The target is an ASCH domain-containing protein.

Target sequence: MPKRIWFKPDCIKWIREGIKTTTFRNTKRNGVYDVAKGSWFNATPIGLRLKLTPTNLMSGENVINKHYEIEGQFKSPQEFRGWLEKVGLELPTAGWLNEIKVLTRGE

Starting binder: MKEEFLEFIRKAPPGQYALIYRFAKAFAKETGKTLAPSEEDLDKEQLVVMAEESEDEGFMRFLLREMRKQ

Modelled complex:
């Protein structure tokens, strides 16, 4: 059974559209993942299956400044920062940039 | 309650993730629930999204209470 991974709703949209091709996490993500909705005890796969491949350990600041175009639909580092604040996220100080390959699109 | 839980999760440093997982596992065992995430894959985005989608008030109260004792 594949591992599960959660994304903000905007990120799911961007992954399906082919805009978001990486996800930056505090750990390596290697293998097949089912994108899930729900919480700790009621998670349900949404039919979106991904192959994740770690590429590089890097700083969150570097991700914002150099990889915003592939982390989401962002035209500038400033737009990425603004979105992070809006949705209540912050990137880890250091983490792994993981490539996303869509295996099963779902809808 | 939910806003307080979200604030806690948003502010939790990575060093707390293992402990958060252990309490979630304990709650699942005590209540007969199945725990969905694995410990190795916990990260801030996953925790925040799961907190935003949480409807289990018992779990949220339990986790806040136990983490504040630390």
């Amino acid at each position: 059974m594949p591992k599960r991974i959660w994304f903000k709703p905007d990120c799911i949209k961007w992954i399906r559209e082919g805009i978001k091709t990486t996800t930056f996490r505090n750990t390596k993500r290697n293998g097949v993942y089912d994108v899930a909705k729900g919480s700790w005890f009621n998670a349900t796969p949404i039919g979106l299956r991904l192959k994740l491949t770690p590429t590089n350990l890097m700083s969150g600041e570097n991700v914002i400044n150099k990889h915003y175009e592939i982390e989401g639909q962002f035209k500038s580092p400033q737009e990425f920062r603004g979105w992070l604040e809006k949705v209540g996220l912050e990137l880890p100080t250091a983490g792994w940039l993981n490539e996303i390959k869509v295996l099963t699109r779902g809808e | 309650m939910k806003e307080e839980f979200l604030e806690f999760i948003r502010k939790a440093p990575p060093g707390q993730y293992a402990l958060i997982y252990r309490f979630a596992k304990a709650f699942a065992k005590e209540t007969g629930k199945t725990l969905a995430p694995s410990e190795e894959d916990l990260d801030k985005e996953q925790l925040v999204v799961m907190a935003e989608e949480s409807e289990d008030e018992g779990f949220m109260r339990f986790l806040l209470r136990e983490m504040r004792k630390q």

All structures and effects described here come from computation, not from experiment.

Trial 1 makes V49D in the starting binder, our template, and the predicted effect is strongly negative. Val49, in helix 3, packs against the target's Trp6 and Lys8. Aspartate keeps those contacts and adds a salt bridge to Lys8, but binder Glu45 loses its hydrogen bond to that lysine's backbone, and binder Asp41 its salt bridge to target Arg29. The new ion pair probably cannot pay for putting a charge against an aromatic ring.

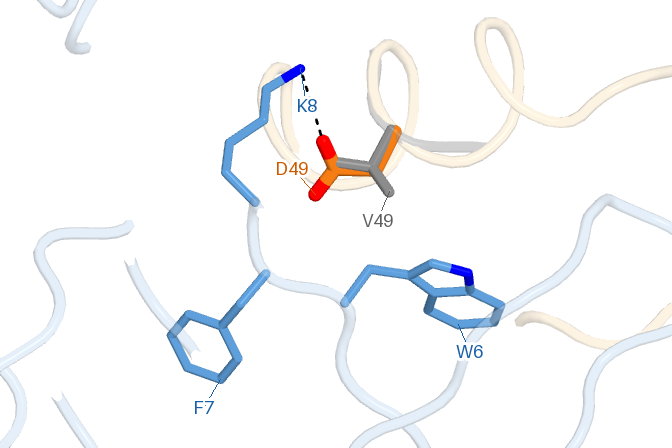
V49D beside target Trp6, Phe7 and Lys8, with the old side chain gray, the new one orange and target residues blue. Here and below, any dashes link polar atoms that lie close in one sampled model; a bond that most other predictions lack is treated as absent in the text.

Trial 2 combines I20L and D56V, for a large predicted loss. Ile20, in helix 2, rests on target Trp40, while loop residue Asp56 only grazes target Phe41. Neither replacement holds a lasting contact. Nearby packing rearranges, with binder Leu42 reaching Trp40 and binder Phe59 leaving it. Branching may matter at position 20, though either mutation could be responsible.

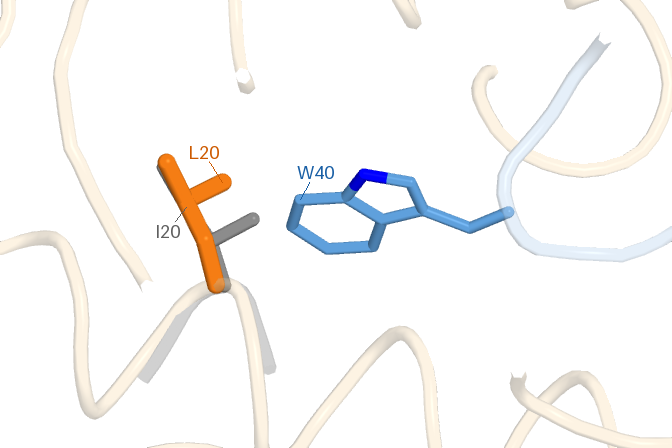
I20L with target Trp40.

In trial 3, A28V leaves the prediction about level, and the template stays. Both side chains pack on target Phe41 from helix 2, so the extra methyl groups seem to fit without adding much. Binder Asp41 again loses its salt bridge to target Arg29, which suggests that this bridge is dispensable.

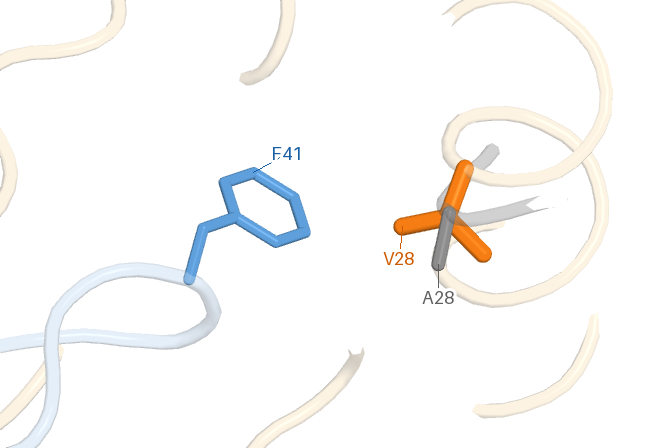
A28V with target Phe41.

Trial 4, A36P with E53G, comes out behind in the prediction. The binder's loop residue Ala36 makes a backbone-to-backbone hydrogen bond with target Trp40. Proline, which has no amide hydrogen to donate, merely packs there. In helix 3, Glu53 hydrogen-bonds to the backbone of target Gly38, whereas glycine bonds to Ser39 instead, and binder Met50 lets go of that serine. Both the missing loop bond and a floppier helix are plausible costs.

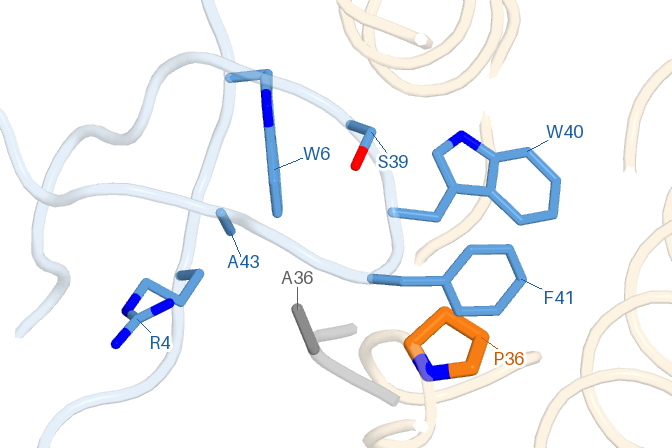
A36P among target Arg4, Trp6, Ser39, Trp40, Phe41 and Ala43.

Trial 5 shortens an acidic side chain in helix 3 with E52D, and the predicted effect is negative. Glutamate and aspartate each form a salt bridge with target Lys8, so the contacts do not explain the difference.

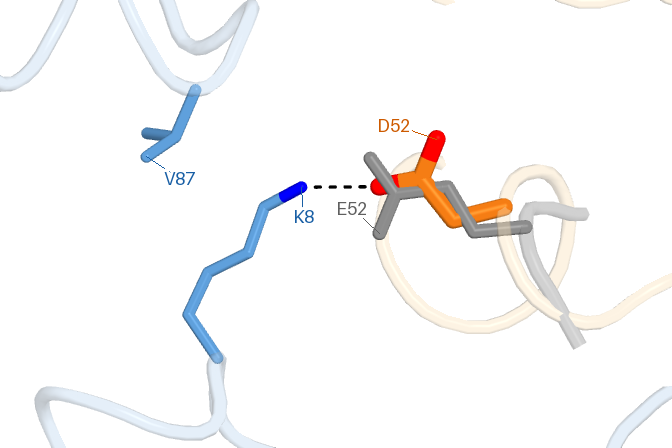
E52D with target Lys8 and Val87.

E53T, in trial 6, is neutral in the prediction and is not kept. Like glutamate, threonine packs on target Gly38 and hydrogen-bonds to its backbone. A polar group apparently suffices here, without a charge.

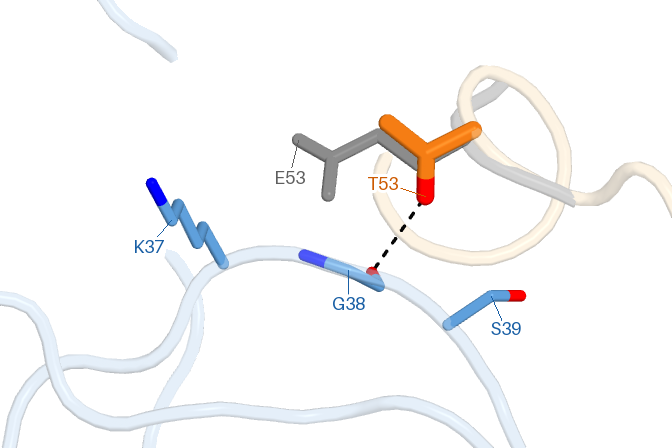
E53T beside target Lys37, Gly38 and Ser39.

Trial 7 pairs I20N with L35A and falls far behind in the prediction. In the template, Ile20 touches target Trp40, and Leu35 reaches from the loop to both Trp40 and Phe41. The variant cannot be placed reliably on the target. Making one side chain polar and trimming the other presumably strips hydrophobic cover from these rings, although their shares cannot be separated.

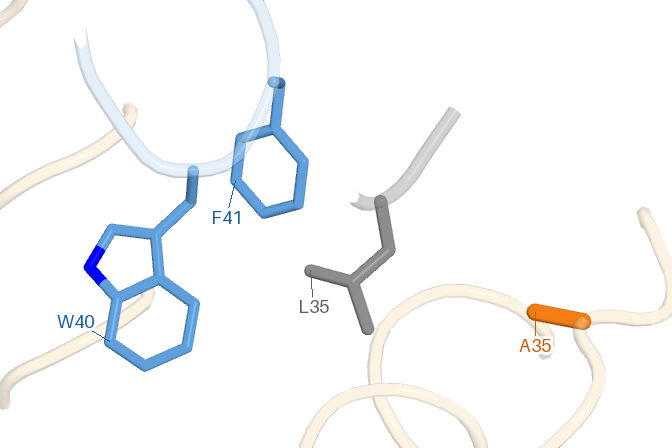
L35A with target Trp40 and Phe41, the variant overlaid on the template's pose.

Trial 8 introduces D41W and Q46W, giving a predicted loss. At loop position 41, tryptophan retains aspartate's backbone hydrogen bond to target Arg29, gives up the salt bridge and leans on target Lys3 and Arg4. At position 46 in helix 3, glutamine packs on target Trp6, and tryptophan extends to Trp40 as well. Touching more of the target does not guarantee a better fit.

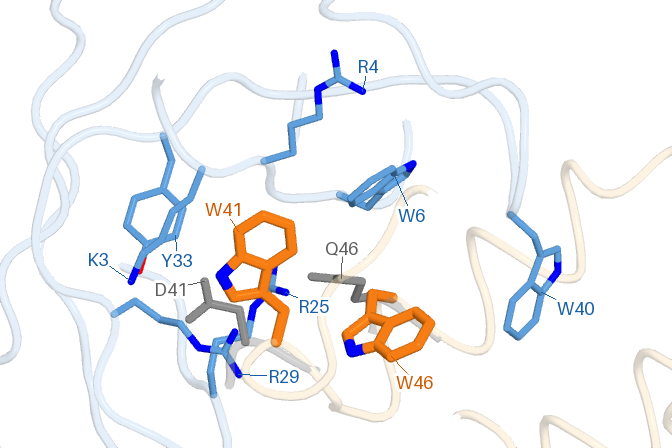
D41W and Q46W among target Lys3, Arg4, Trp6, Arg25, Arg29, Tyr33 and Trp40.

For A36Q with Q46F, in trial 9, the predicted effect is negative. Gln36 preserves alanine's backbone bond to target Trp40, hydrogen-bonds to Arg4 and lies along the target's Trp40 to Ala43. Phe46 packs on target Trp6, as glutamine does. Elsewhere, binder Ile20 slips off target Trp40 and binder Glu45 stops packing on target Arg25. One mutation could be masking a benefit from the other.

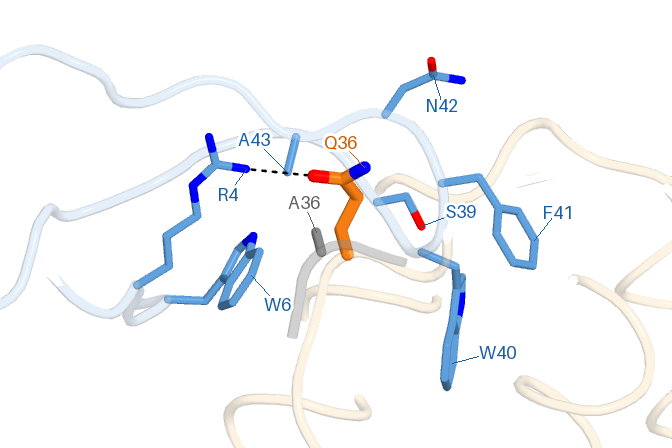
A36Q with target Arg4, Trp6 and Ser39 through Ala43.

Trial 10 tests F59N, which comes out behind in the prediction. From helix 4, Phe59 contacts both target Trp40 and Phe41, but asparagine reaches only Phe41. Binder Met50 also loses its backbone hydrogen bond to target Ser39. A small amide is probably a poor substitute for a ring in this aromatic cluster.

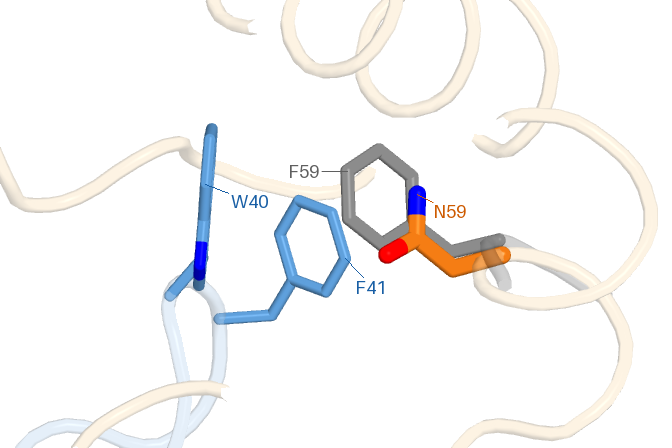
F59N with target Trp40 and Phe41.

Q46L makes little predicted difference in trial 11, so the template is unchanged. Leucine packs on target Trp6 just as glutamine does, while binder Pro37 loses touch with target Trp40. Greater hydrophobicity alone seems to earn nothing at position 46.

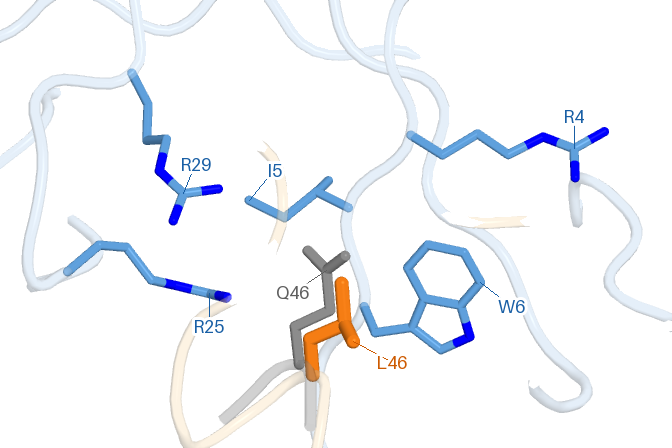
Q46L near target Arg4, Ile5, Trp6, Arg25 and Arg29.

Trial 12 takes Q46F by itself, and the result is a predicted loss. The contact with target Trp6 persists, but the binder's loop adjusts: Ala36 gains a backbone hydrogen bond to target Arg4, and Asp41 loses both its backbone bond and its salt bridge to target Arg29. Since leucine is tolerated, aromatic bulk is the likelier problem. This mutation could also account for trial 9.

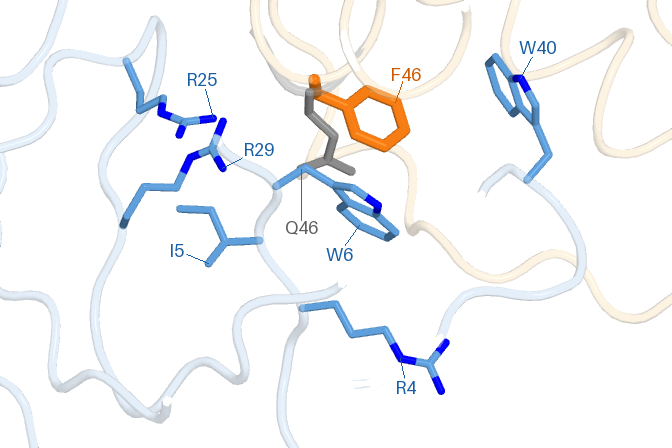
Q46F near target Arg4, Ile5, Trp6, Arg25, Arg29 and Trp40.

Trial 13 changes two loop residues, K33Y and D43S, with a negative predicted effect. Tyrosine packs on target Phe41 as lysine does. Asp43 forms salt bridges with target Arg25 and Arg29, whereas serine offers only a hydrogen bond to Arg25. Binder Arg10 also leaves target Gly88. Removing a charge that faces two arginines is the more obvious cost, but it is not tested alone.

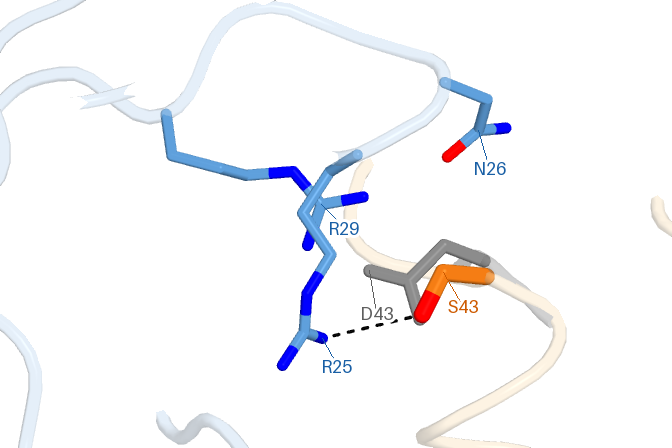
D43S with target Arg25, Asn26 and Arg29.

In trial 14, A36K brings a predicted gain and becomes the template. Lysine keeps alanine's backbone bond to target Trp40 and adds packing on the target's Trp40, Phe41 and Ala43. Its long aliphatic stem appears to outweigh both the like charge of nearby target Arg4 and the loss of the salt bridge from binder Asp41 to target Arg29. Glutamine packs similarly in trial 9, where Q46F may obscure its effect.

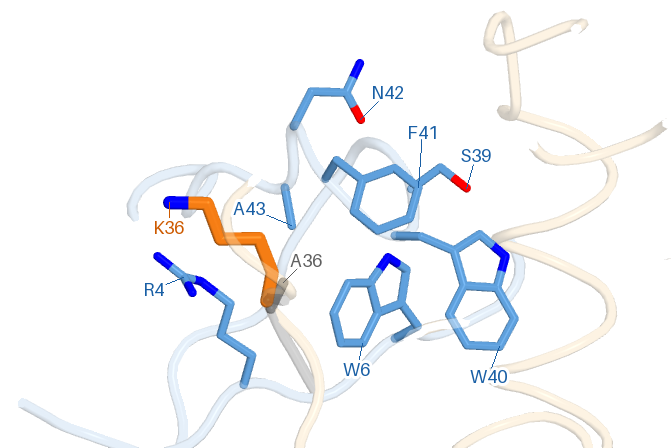
A36K with target Arg4, Trp6 and Ser39 through Ala43.

Trial 15 makes L47K, and the predicted effect is strongly negative. Leu47 packs on target Trp40 from helix 3, and with lysine no dependable arrangement of the complex emerges. This position is probably too enclosed for a charge, which could upset the interface or the binder's own fold.

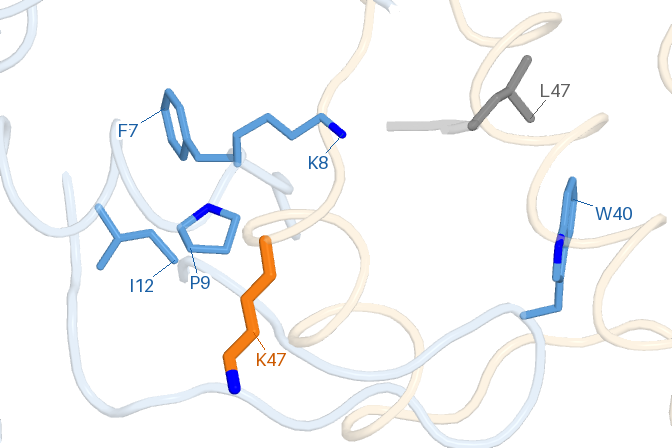
L47K with target Phe7, Lys8, Pro9, Ile12 and Trp40, the variant overlaid on the template's pose.

A24S, in trial 16, comes out ahead in the prediction and joins A36K in the template. Ala24, in helix 2, simply packs on target Trp40. Serine hydrogen-bonds to it, and binder Ala51 now contacts it too. Tryptophan is largely nonpolar but carries a ring NH, so a small, well-placed hydroxyl plausibly gives it a partner without crowding it.

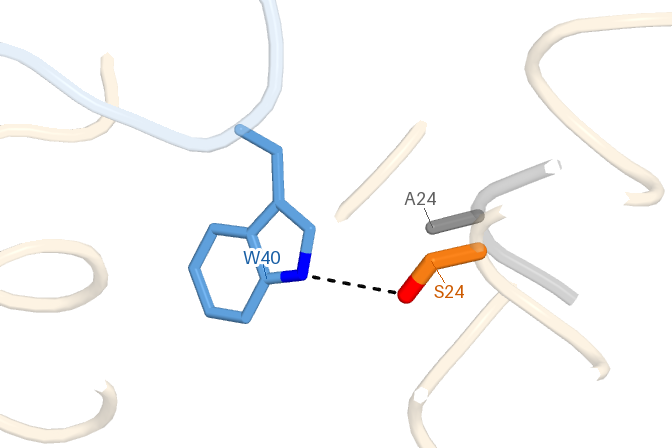
A24S with target Trp40.

Trial 17 revisits E52D on the updated template, with essentially no predicted change, and it is not adopted. The salt bridge to target Lys8 survives, while binder Leu47 loses contact with target Trp40. The cost seen in trial 5 thus seems to depend on context, though aspartate offers no advantage in either setting.

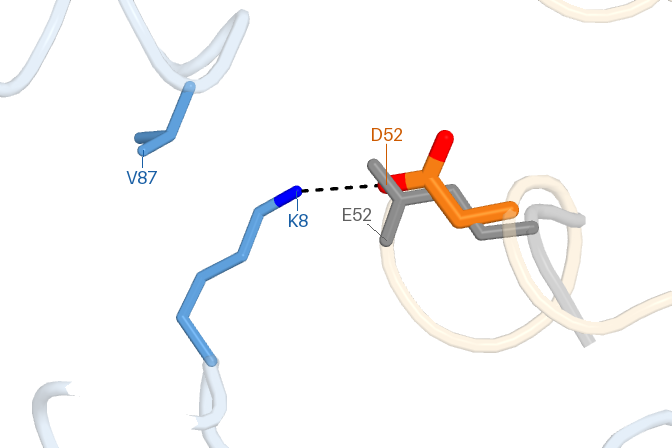
E52D with target Lys8 and Val87.

Trial 18 combines P13K and Q46T; the predicted effect is positive, and both are kept. Loop position 13 has no persistent target contact before or after. Thr46 retains glutamine's packing on target Trp6 and adds hydrogen bonds to the Trp6 backbone and to target Arg25. The binder's loop also resettles, with Glu40 bonding to target Arg29 and Leu42 releasing target Asn26. Threonine's new bonds offer the more direct explanation, but a contribution from P13K cannot be excluded.

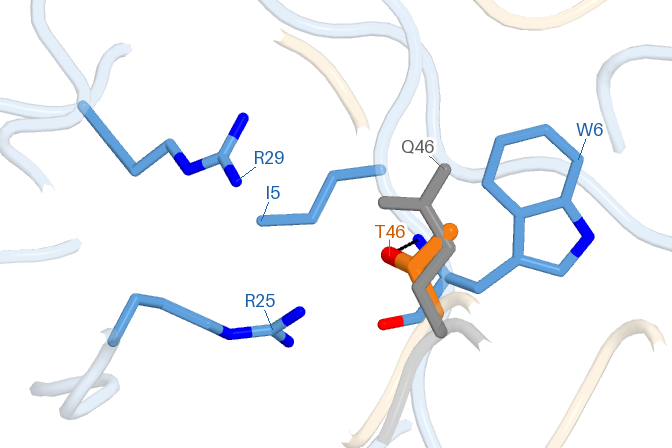
Q46T with target Ile5, Trp6, Arg25 and Arg29.

The best design carries P13K, A24S, A36K and Q46T. It stands far ahead of the starting binder in the prediction, with a confidently modelled interface.

Final binder: MKEEFLEFIRKAKPGQYALIYRFSKAFAKETGKTLKPSEEDLDKETLVVMAEESEDEGFMRFLLREMRKQ

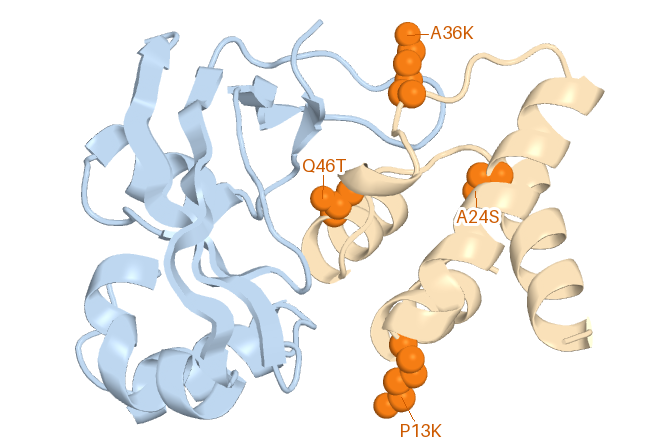
The whole final complex, with the target pale blue, the binder pale orange and the side chains that differ from the start shown as orange spheres.

The predictions favor a binder that wraps the target's Trp40 and Phe41 in hydrophobic side chains, notably binder Leu35, Leu47 and Phe59, with a small hydroxyl at position 24 to hydrogen-bond to Trp40. Binder position 36 does best with an intact backbone bond to that tryptophan and a long side chain lying along the target's loop. Beside target Trp6, the preferred binder residues are a nonpolar valine at 49 and, probably, a compact hydrogen-bonding threonine at 46. The best design also keeps acidic Asp43, Glu45 and Glu52 facing the target's Arg25, Arg29 and Lys8.

The clearest things to avoid are lysine at binder position 47, aspartate at 49, asparagine at 59 and aromatic bulk at 46. Paired mutations also argue, less firmly, against replacing binder Ile20, trimming Leu35, placing proline at 36 or removing the charge at 43.